Scientist: How does a nanobody grip a surface crowded with charged side chains, with only small nonpolar footholds? That is the problem at this site on bacterial 5-formyltetrahydrofolate cyclo-ligase.

The target is: MTTKAQIRRMIWDKLEREDIAAFPRPCHGRIPNFVGNREATMRLLELEEFQKARCVFCAPDHTLRAARDLVLAQGKVLAAATPHMKSFVELRGRVNTSIRGLIKHGRPLRTPVDLIVQGSVAVDLKGNRLGKGKGYGDREIAYLKERGLARPDVKVVTIVHDAQIVDDLSALMSEDDVPVDYILTPTRCISTSRLTDGKTD

The starting nanobody is: QWQLVESGGGLVQAGGSLRLSCTASGFTGTVPYMGWYRQTAGNEREWVAFIISGGVTRYADSVKGRFTISRDNAKNTVYLQMNSLKPEDTAVYYCATVKSWYSSELSWGQGTPVTVSS

Predicted complex (target, then binder):
Amino acid sequence: MTTKAQIRRMIWDKLEREDIAAFPRPCHGRIPNFVGNREATMRLLELEEFQKARCVFCAPDHTLRAARDLVLAQGKVLAAATPHMKSFVELRGRVNTSIRGLIKHGRPLRTPVDLIVQGSVAVDLKGNRLGKGKGYGDREIAYLKERGLARPDVKVVTIVHDAQIVDDLSALMSEDDVPVDYILTPTRCISTSRLTDGKTD
Amino acid sequence: QWQLVESGGGLVQAGGSLRLSCTASGFTGTVPYMGWYRQTAGNEREWVAFIISGGVTRYADSVKGRFTISRDNAKNTVYLQMNSLKPEDTAVYYCATVKSWYSSELSWGQGTPVTVSS
């Protein structure tokens, strides 16, 4: 049986072999950045949930830097976690959203989160998501819900390259794995199906 | 394996009040999350309010100031006090919970209809 670790290695190796991975490289052990990241990120503007959101949470990974910047550029509140979930912060206005910027400019998160943006190593069309193996992405979402800073049914968006979409992760998922509702790639905006098999495109 | 049972719905005149309750059974310990949603014909369920086991409450803008959510942890029961009711509050009201903070799938009760007449 294929393991989560084997799938992560397959995807990391593929992204490096095909020269899809972008800074920081090598992508092994990370949520990968990839060629076309900006195009994938801009598809947030196509989502009604993003258009209506007053506060958007984005994970601190480098691949989501453009998403963090876009949230602020749209006049929204940016919620974020600092690395290793040391703190949860909110930012407003024209500020640096690198990890240093989150630490320097962040204030304690108090604004309710309307949409969550996460990075992934792999996803499937059912919305199953595989992170880099530390579980921080799933625990960040659980923390928000546990504190009343997000509804349990808050929508989750992930931003990946098309090469990170795999056939079926269902056999590997546990109760502690938070699914995604939307997949954004350089070429597509996909609504996942969390109730049925076989949704294509 | 838990069940949610709502009660307290009915017909009320505009400006009136109703108190909904929802009891969770089959759950061991304190239920971490209890929420209320409502649904009108032909529309998706709309979030109304929630309360978590630590006591934090949140409300949709459309009901803020008129509705109050509270809970009795010993009974695993949540209450929705609905005051100053308006005809647009007419809907089937559903109680909802989650299995864990990692789950995005809500478990639903059967619903309790509320009709607010003008």

Colleague: The structures and binding outcomes here are all predictions, with no measured affinities behind them. Numbering runs sequentially along each chain, not by an antibody scheme. Each trial mutates the current lead, the best binder so far.

Scientist: Binder W101 in CDR3 rests against the target's helical A142, K145 and E146. Does W101->Y improve predicted recognition?

Colleague: No, it worsens. No reliable bound arrangement emerges; perhaps the smaller ring covers that helix less well.

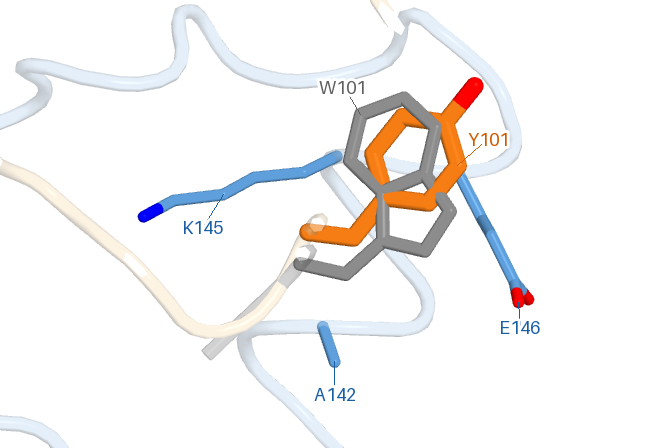
W101->Y beside target A142, K145 and E146, with the old side chain gray, the new orange and target residues blue. Each close-up shows one of several predicted models, with close polar atoms joined by dashes; a bond that most other predictions lack is treated as absent in the text.

Scientist: V98 in CDR3 contacts target loop residue P152. What does V98->L do to predicted affinity?

Colleague: Reduces it sharply, leaving the docking uncertain. Leucine may be too long for the space beside the proline.

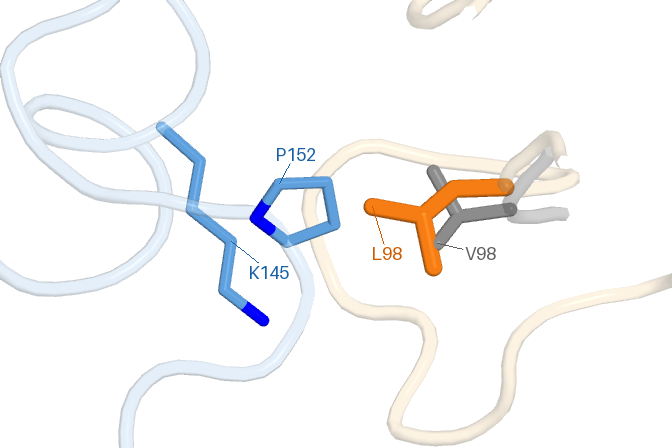
V98->L near target K145 and P152.

Scientist: I52 in CDR2 leans on target R147. How would you classify I52->V?

Colleague: Affinity-enhancing in the prediction, so it becomes the current lead. Valine only grazes target K145, E146 and G148; trimming a carbon may let CDR2 settle more comfortably.

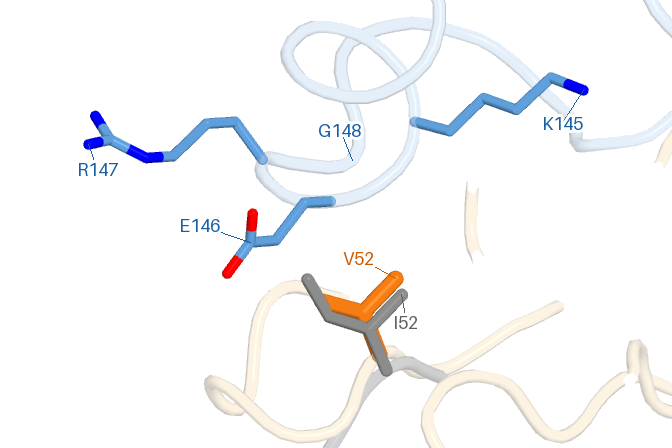
I52->V with target K145, E146, R147 and G148.

Scientist: G55 in CDR2 has no lasting target contact. Does G55->E improve modelled recognition?

Colleague: No, it worsens greatly. Glutamate finds no stable partner, although binder D61 gains a salt bridge to target R54. The contacts don't explain the loss.

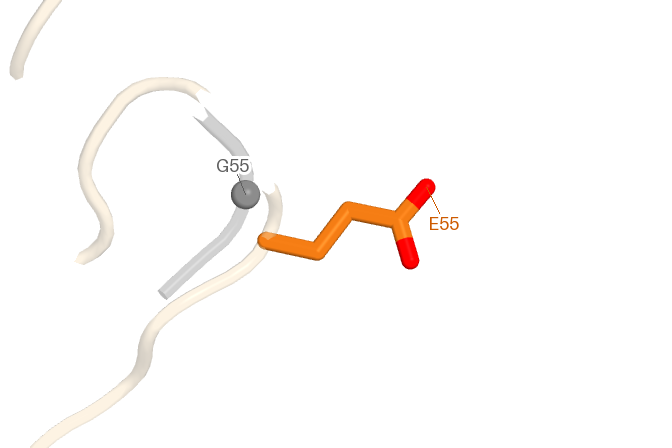
G55->E, with no target residue close enough to draw.

Scientist: Nearby T57 also makes no regular contact. What does T57->A do to expected affinity?

Colleague: Leaves it about the same, and the mutation is dropped. Alanine stays unengaged too, and the D61 bridge appears without evident benefit.

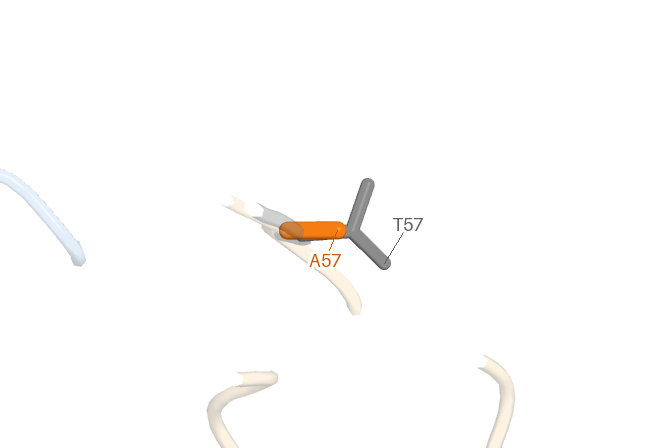
T57->A, with no target residue in drawing range.

Scientist: V56 in CDR2 brushes target R147 and G148. How does V56->D classify?

Colleague: As affinity-reducing, by prediction. Aspartate merely skims R147, so it may pay for shedding water without earning a salt bridge.

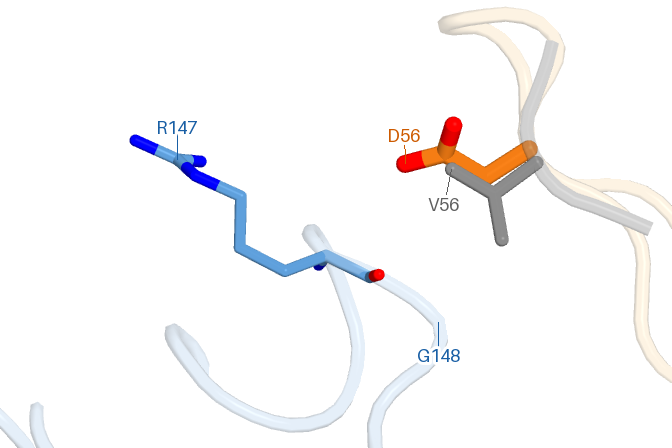
V56->D near target R147 and G148.

Scientist: Y33 in CDR1 lies against target P152, while G55 and CDR3's S100 lack steady partners. Does Y33->F/G55->E/S100->N improve predicted recognition?

Colleague: No, it declines. F33 keeps the proline contact, E55 remains unpaired and N100 grazes target E175. Binder V52 now meets target G148, and binder K99 pairs with E175, so the contacts offer no clear cause.

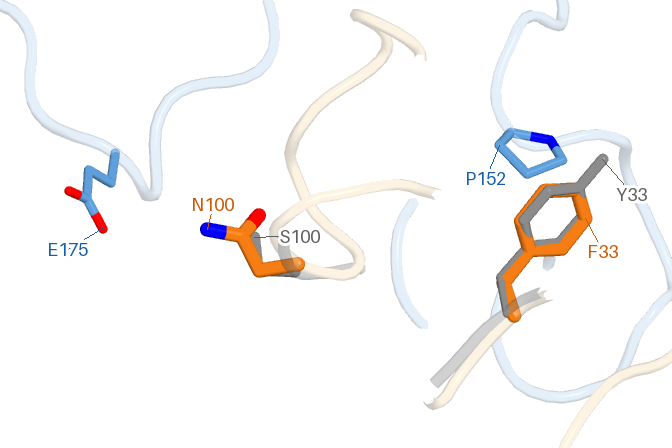
Y33->F/S100->N with target P152 and E175.

Scientist: G55, T57 and S100 all lack persistent contacts. What does G55->E/T57->P/S100->N do to computed affinity?

Colleague: Raises it, and all three enter the current lead. E55 now lies along target R147 and forms a salt bridge with it, N100 brushes target E175, and the D61 bridge appears. P57 has no steady contact, but its rigid backbone may orient the glutamate.

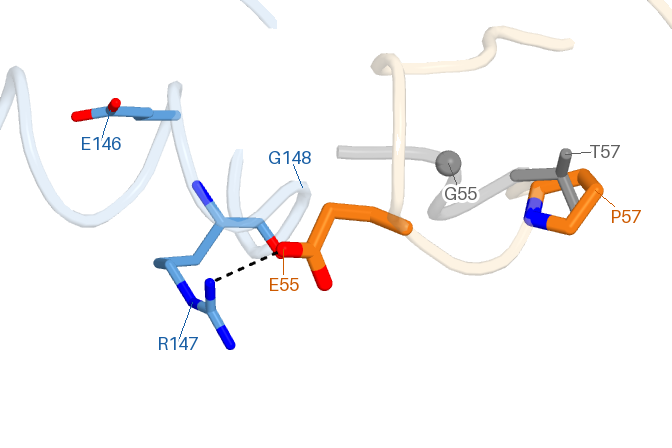
G55->E/T57->P near target E146, R147 and G148.

Scientist: Y33 still meets target P152. How would you classify Y33->F alone?

Colleague: Predicted to enhance affinity, and it is kept. The ring stays on P152, perhaps better off without a hydroxyl to desolvate. This design differs from the losing Y33->F/G55->E/S100->N variant only by P57, which shows the proline helps in this background.

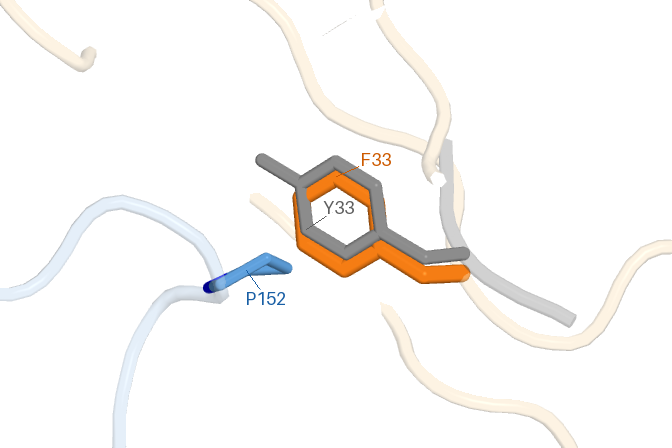
Y33->F against target P152.

Scientist: K99 in CDR3 has no stable partner in the current lead. Does K99->R improve modelled recognition?

Colleague: No, it is essentially unaffected, so lysine stays. Arginine keeps the charge and likewise finds nothing to hold.

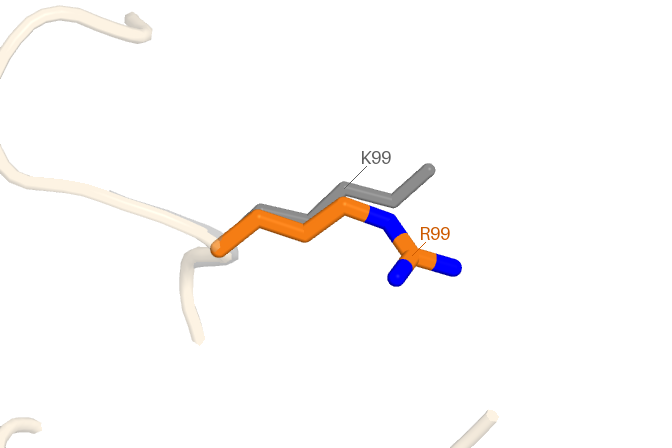
K99->R, with no target residue near enough to show.

Scientist: L106 in CDR3 covers target P152 and D153. What does L106->V do to predicted affinity?

Colleague: Reduces it greatly. Valine touches the same residues, so the contacts alone don't say why; its shorter, beta-branched shape may fit less snugly.

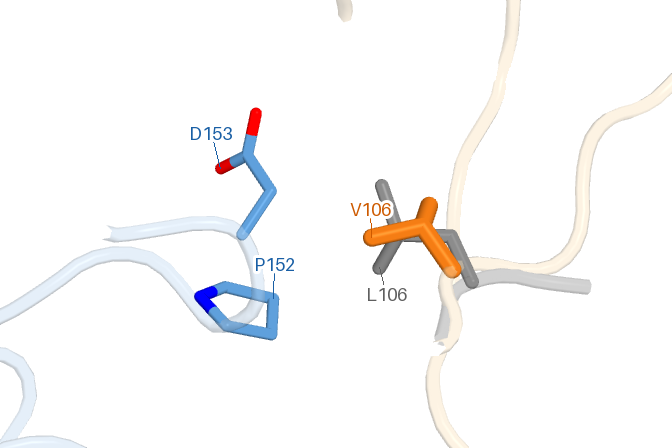
L106->V beside target P152 and D153.

Scientist: V52 touches target G148, E55 meets target R147, and CDR3's Y102 spans target D138, A142, D176 and V178. How does V52->Q/E55->W/Y102->R classify?

Colleague: Strongly affinity-reducing in the prediction, with no trustworthy complex. Extra bulk in CDR2 could be responsible, but no mutation is isolated.

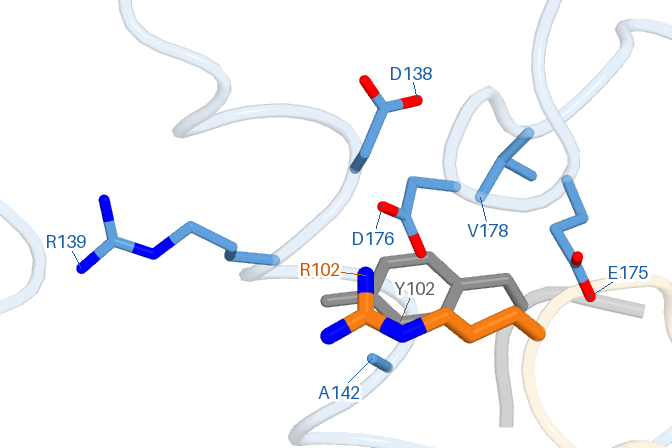
Y102->R among target D138, A142, D176 and V178.

Scientist: W101 lies on the target helix, Y102 spans that same acidic patch, and S104 hydrogen-bonds to target P152's backbone. Does W101->H/Y102->K/S104->Q improve computed recognition?

Colleague: No, it is about unchanged, and the current lead stands. H101 touches target E146, K102 forms a salt bridge with target D176, and Q104 hydrogen-bonds to target R194. Binder Y37 and F50 gain packing against target R151 and A150 respectively, while binder S103 loses its backbone hydrogen bond to target K145. Gains and losses plausibly cancel.

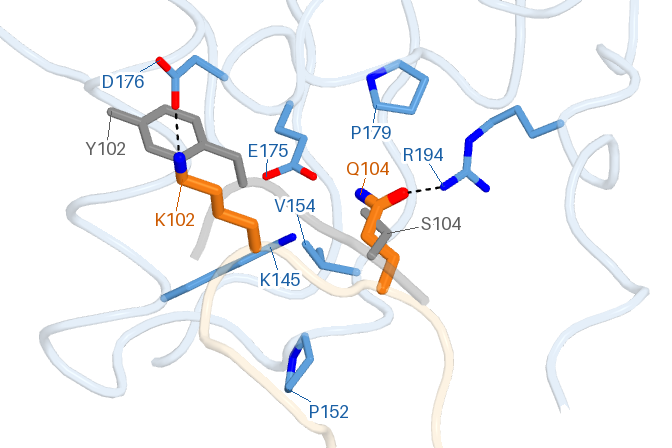
Y102->K/S104->Q with target K145, P152, D176 and R194.

Scientist: With Y102 on that patch, what does Y102->F do to expected affinity?

Colleague: Leaves it roughly alone, so tyrosine remains. Phenylalanine keeps those contacts and adds target R139, suggesting the hydroxyl is dispensable.

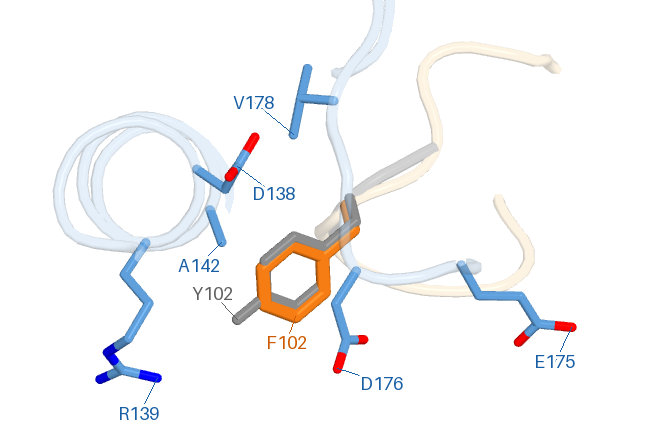
Y102->F among target D138, R139, A142, D176 and V178.

Scientist: F50 in CDR2 rests on target G148 and R151, Y102 on the acidic patch, and L106 on target P152 and D153. How would you classify F50->H/Y102->Q/L106->H?

Colleague: Predicted to reduce affinity severely. The binder cannot be placed reliably. Making these packing residues polar together probably undermines the interface, though their shares are unknown.

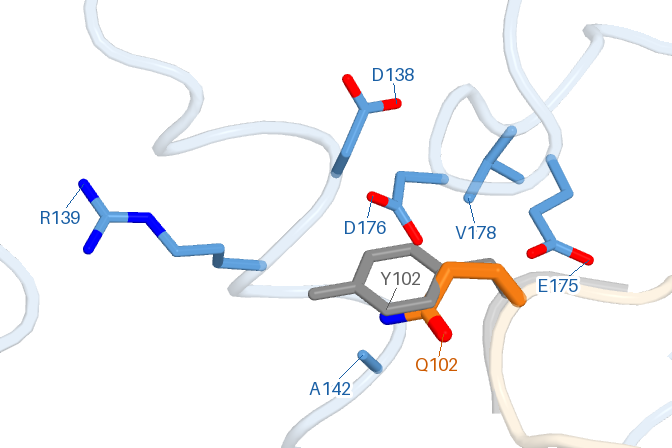
Y102->Q near target D138, A142, D176 and V178.

Scientist: Y102's ring touches the target acids D138 and D176. Does Y102->K alone improve predicted recognition?

Colleague: No, it holds about level, and lysine isn't adopted. It pairs with D176 and lies against target E175, while binder Y37 gains target R151. However, W101 leaves target A142 and S103 loses its bond to target K145, apparently an even trade.

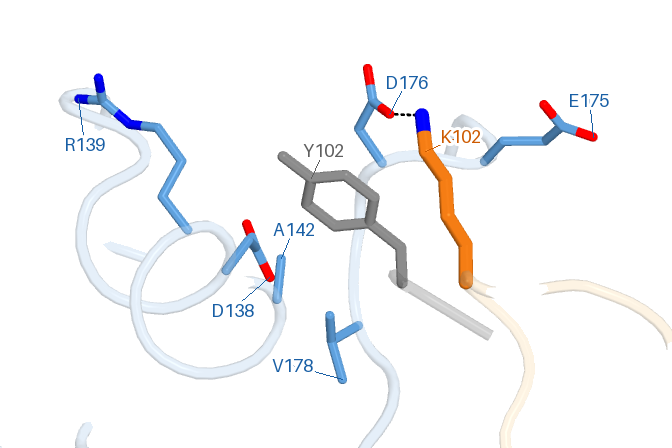
Y102->K beside target D138, E175 and D176.

Scientist: W101 still covers target A142, K145 and E146. What does W101->Q do to modelled affinity?

Colleague: Lowers it. Glutamine makes no lasting contact, and Y102 loses target D138 and D176. Binder Y37 gains target R151 and binder K64 moves away from like-charged target R54, but binder E44 approaches the target acids E48 and E49. Tryptophan's broad ring probably steadies CDR3.

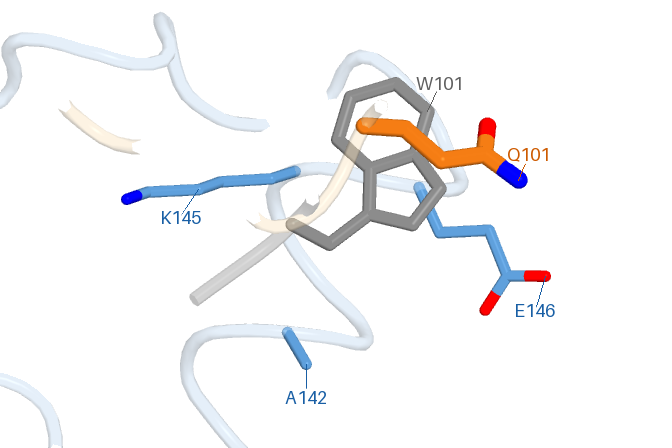
W101->Q with target A142, K145 and E146.

Scientist: F33 sits on target P152. How does F33->L classify?

Colleague: Strongly affinity-reducing, as computed. Leucine still reaches P152, binder F50 gains target A150 and P152, and binder E44 meets target K199, but L106 loses target D153. Removing the flat ring may shift how the binder sits.

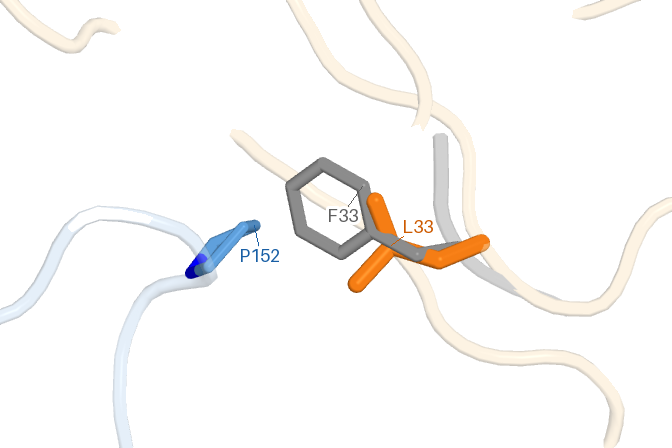
F33->L against target P152.

Scientist: Which design comes out best overall?

Colleague: The one carrying Y33->F/I52->V/G55->E/T57->P/S100->N. It is predicted to be far better than the start, with moderate confidence in its interface.

Its sequence is: QWQLVESGGGLVQAGGSLRLSCTASGFTGTVPFMGWYRQTAGNEREWVAFIVSGEVPRYADSVKGRFTISRDNAKNTVYLQMNSLKPEDTAVYYCATVKNWYSSELSWGQGTPVTVSS

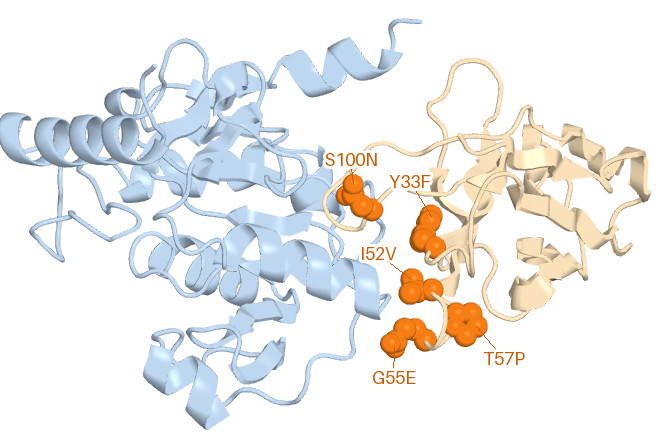
The final complex, with the target pale blue, the binder pale orange and side chains differing from the start as orange spheres.

Scientist: So what does this target want from a binder?

Colleague: The predictions favor closely fitted nonpolar side chains around target P152: phenylalanine at binder position 33, valine at 98 and leucine at 106. In CDR2 they favor a small valine at 52, and glutamate at 55 facing target R147 when accompanied by proline at 57. N100's own contribution is unresolved.

Tryptophan at 101 suits the target helix, though histidine is tolerated in one combination. Position 102 accepts an aromatic ring or a lysine that pairs with target D176. Binder Y37, W47, F50 and R58 also contact the target's loops, but none is varied alone.

The predictions argue against swapping valine and leucine at 98 or 106, removing the ring at 33, placing tyrosine or glutamine at 101, making several packing residues polar at once, and adding acids to CDR2 that find no partner.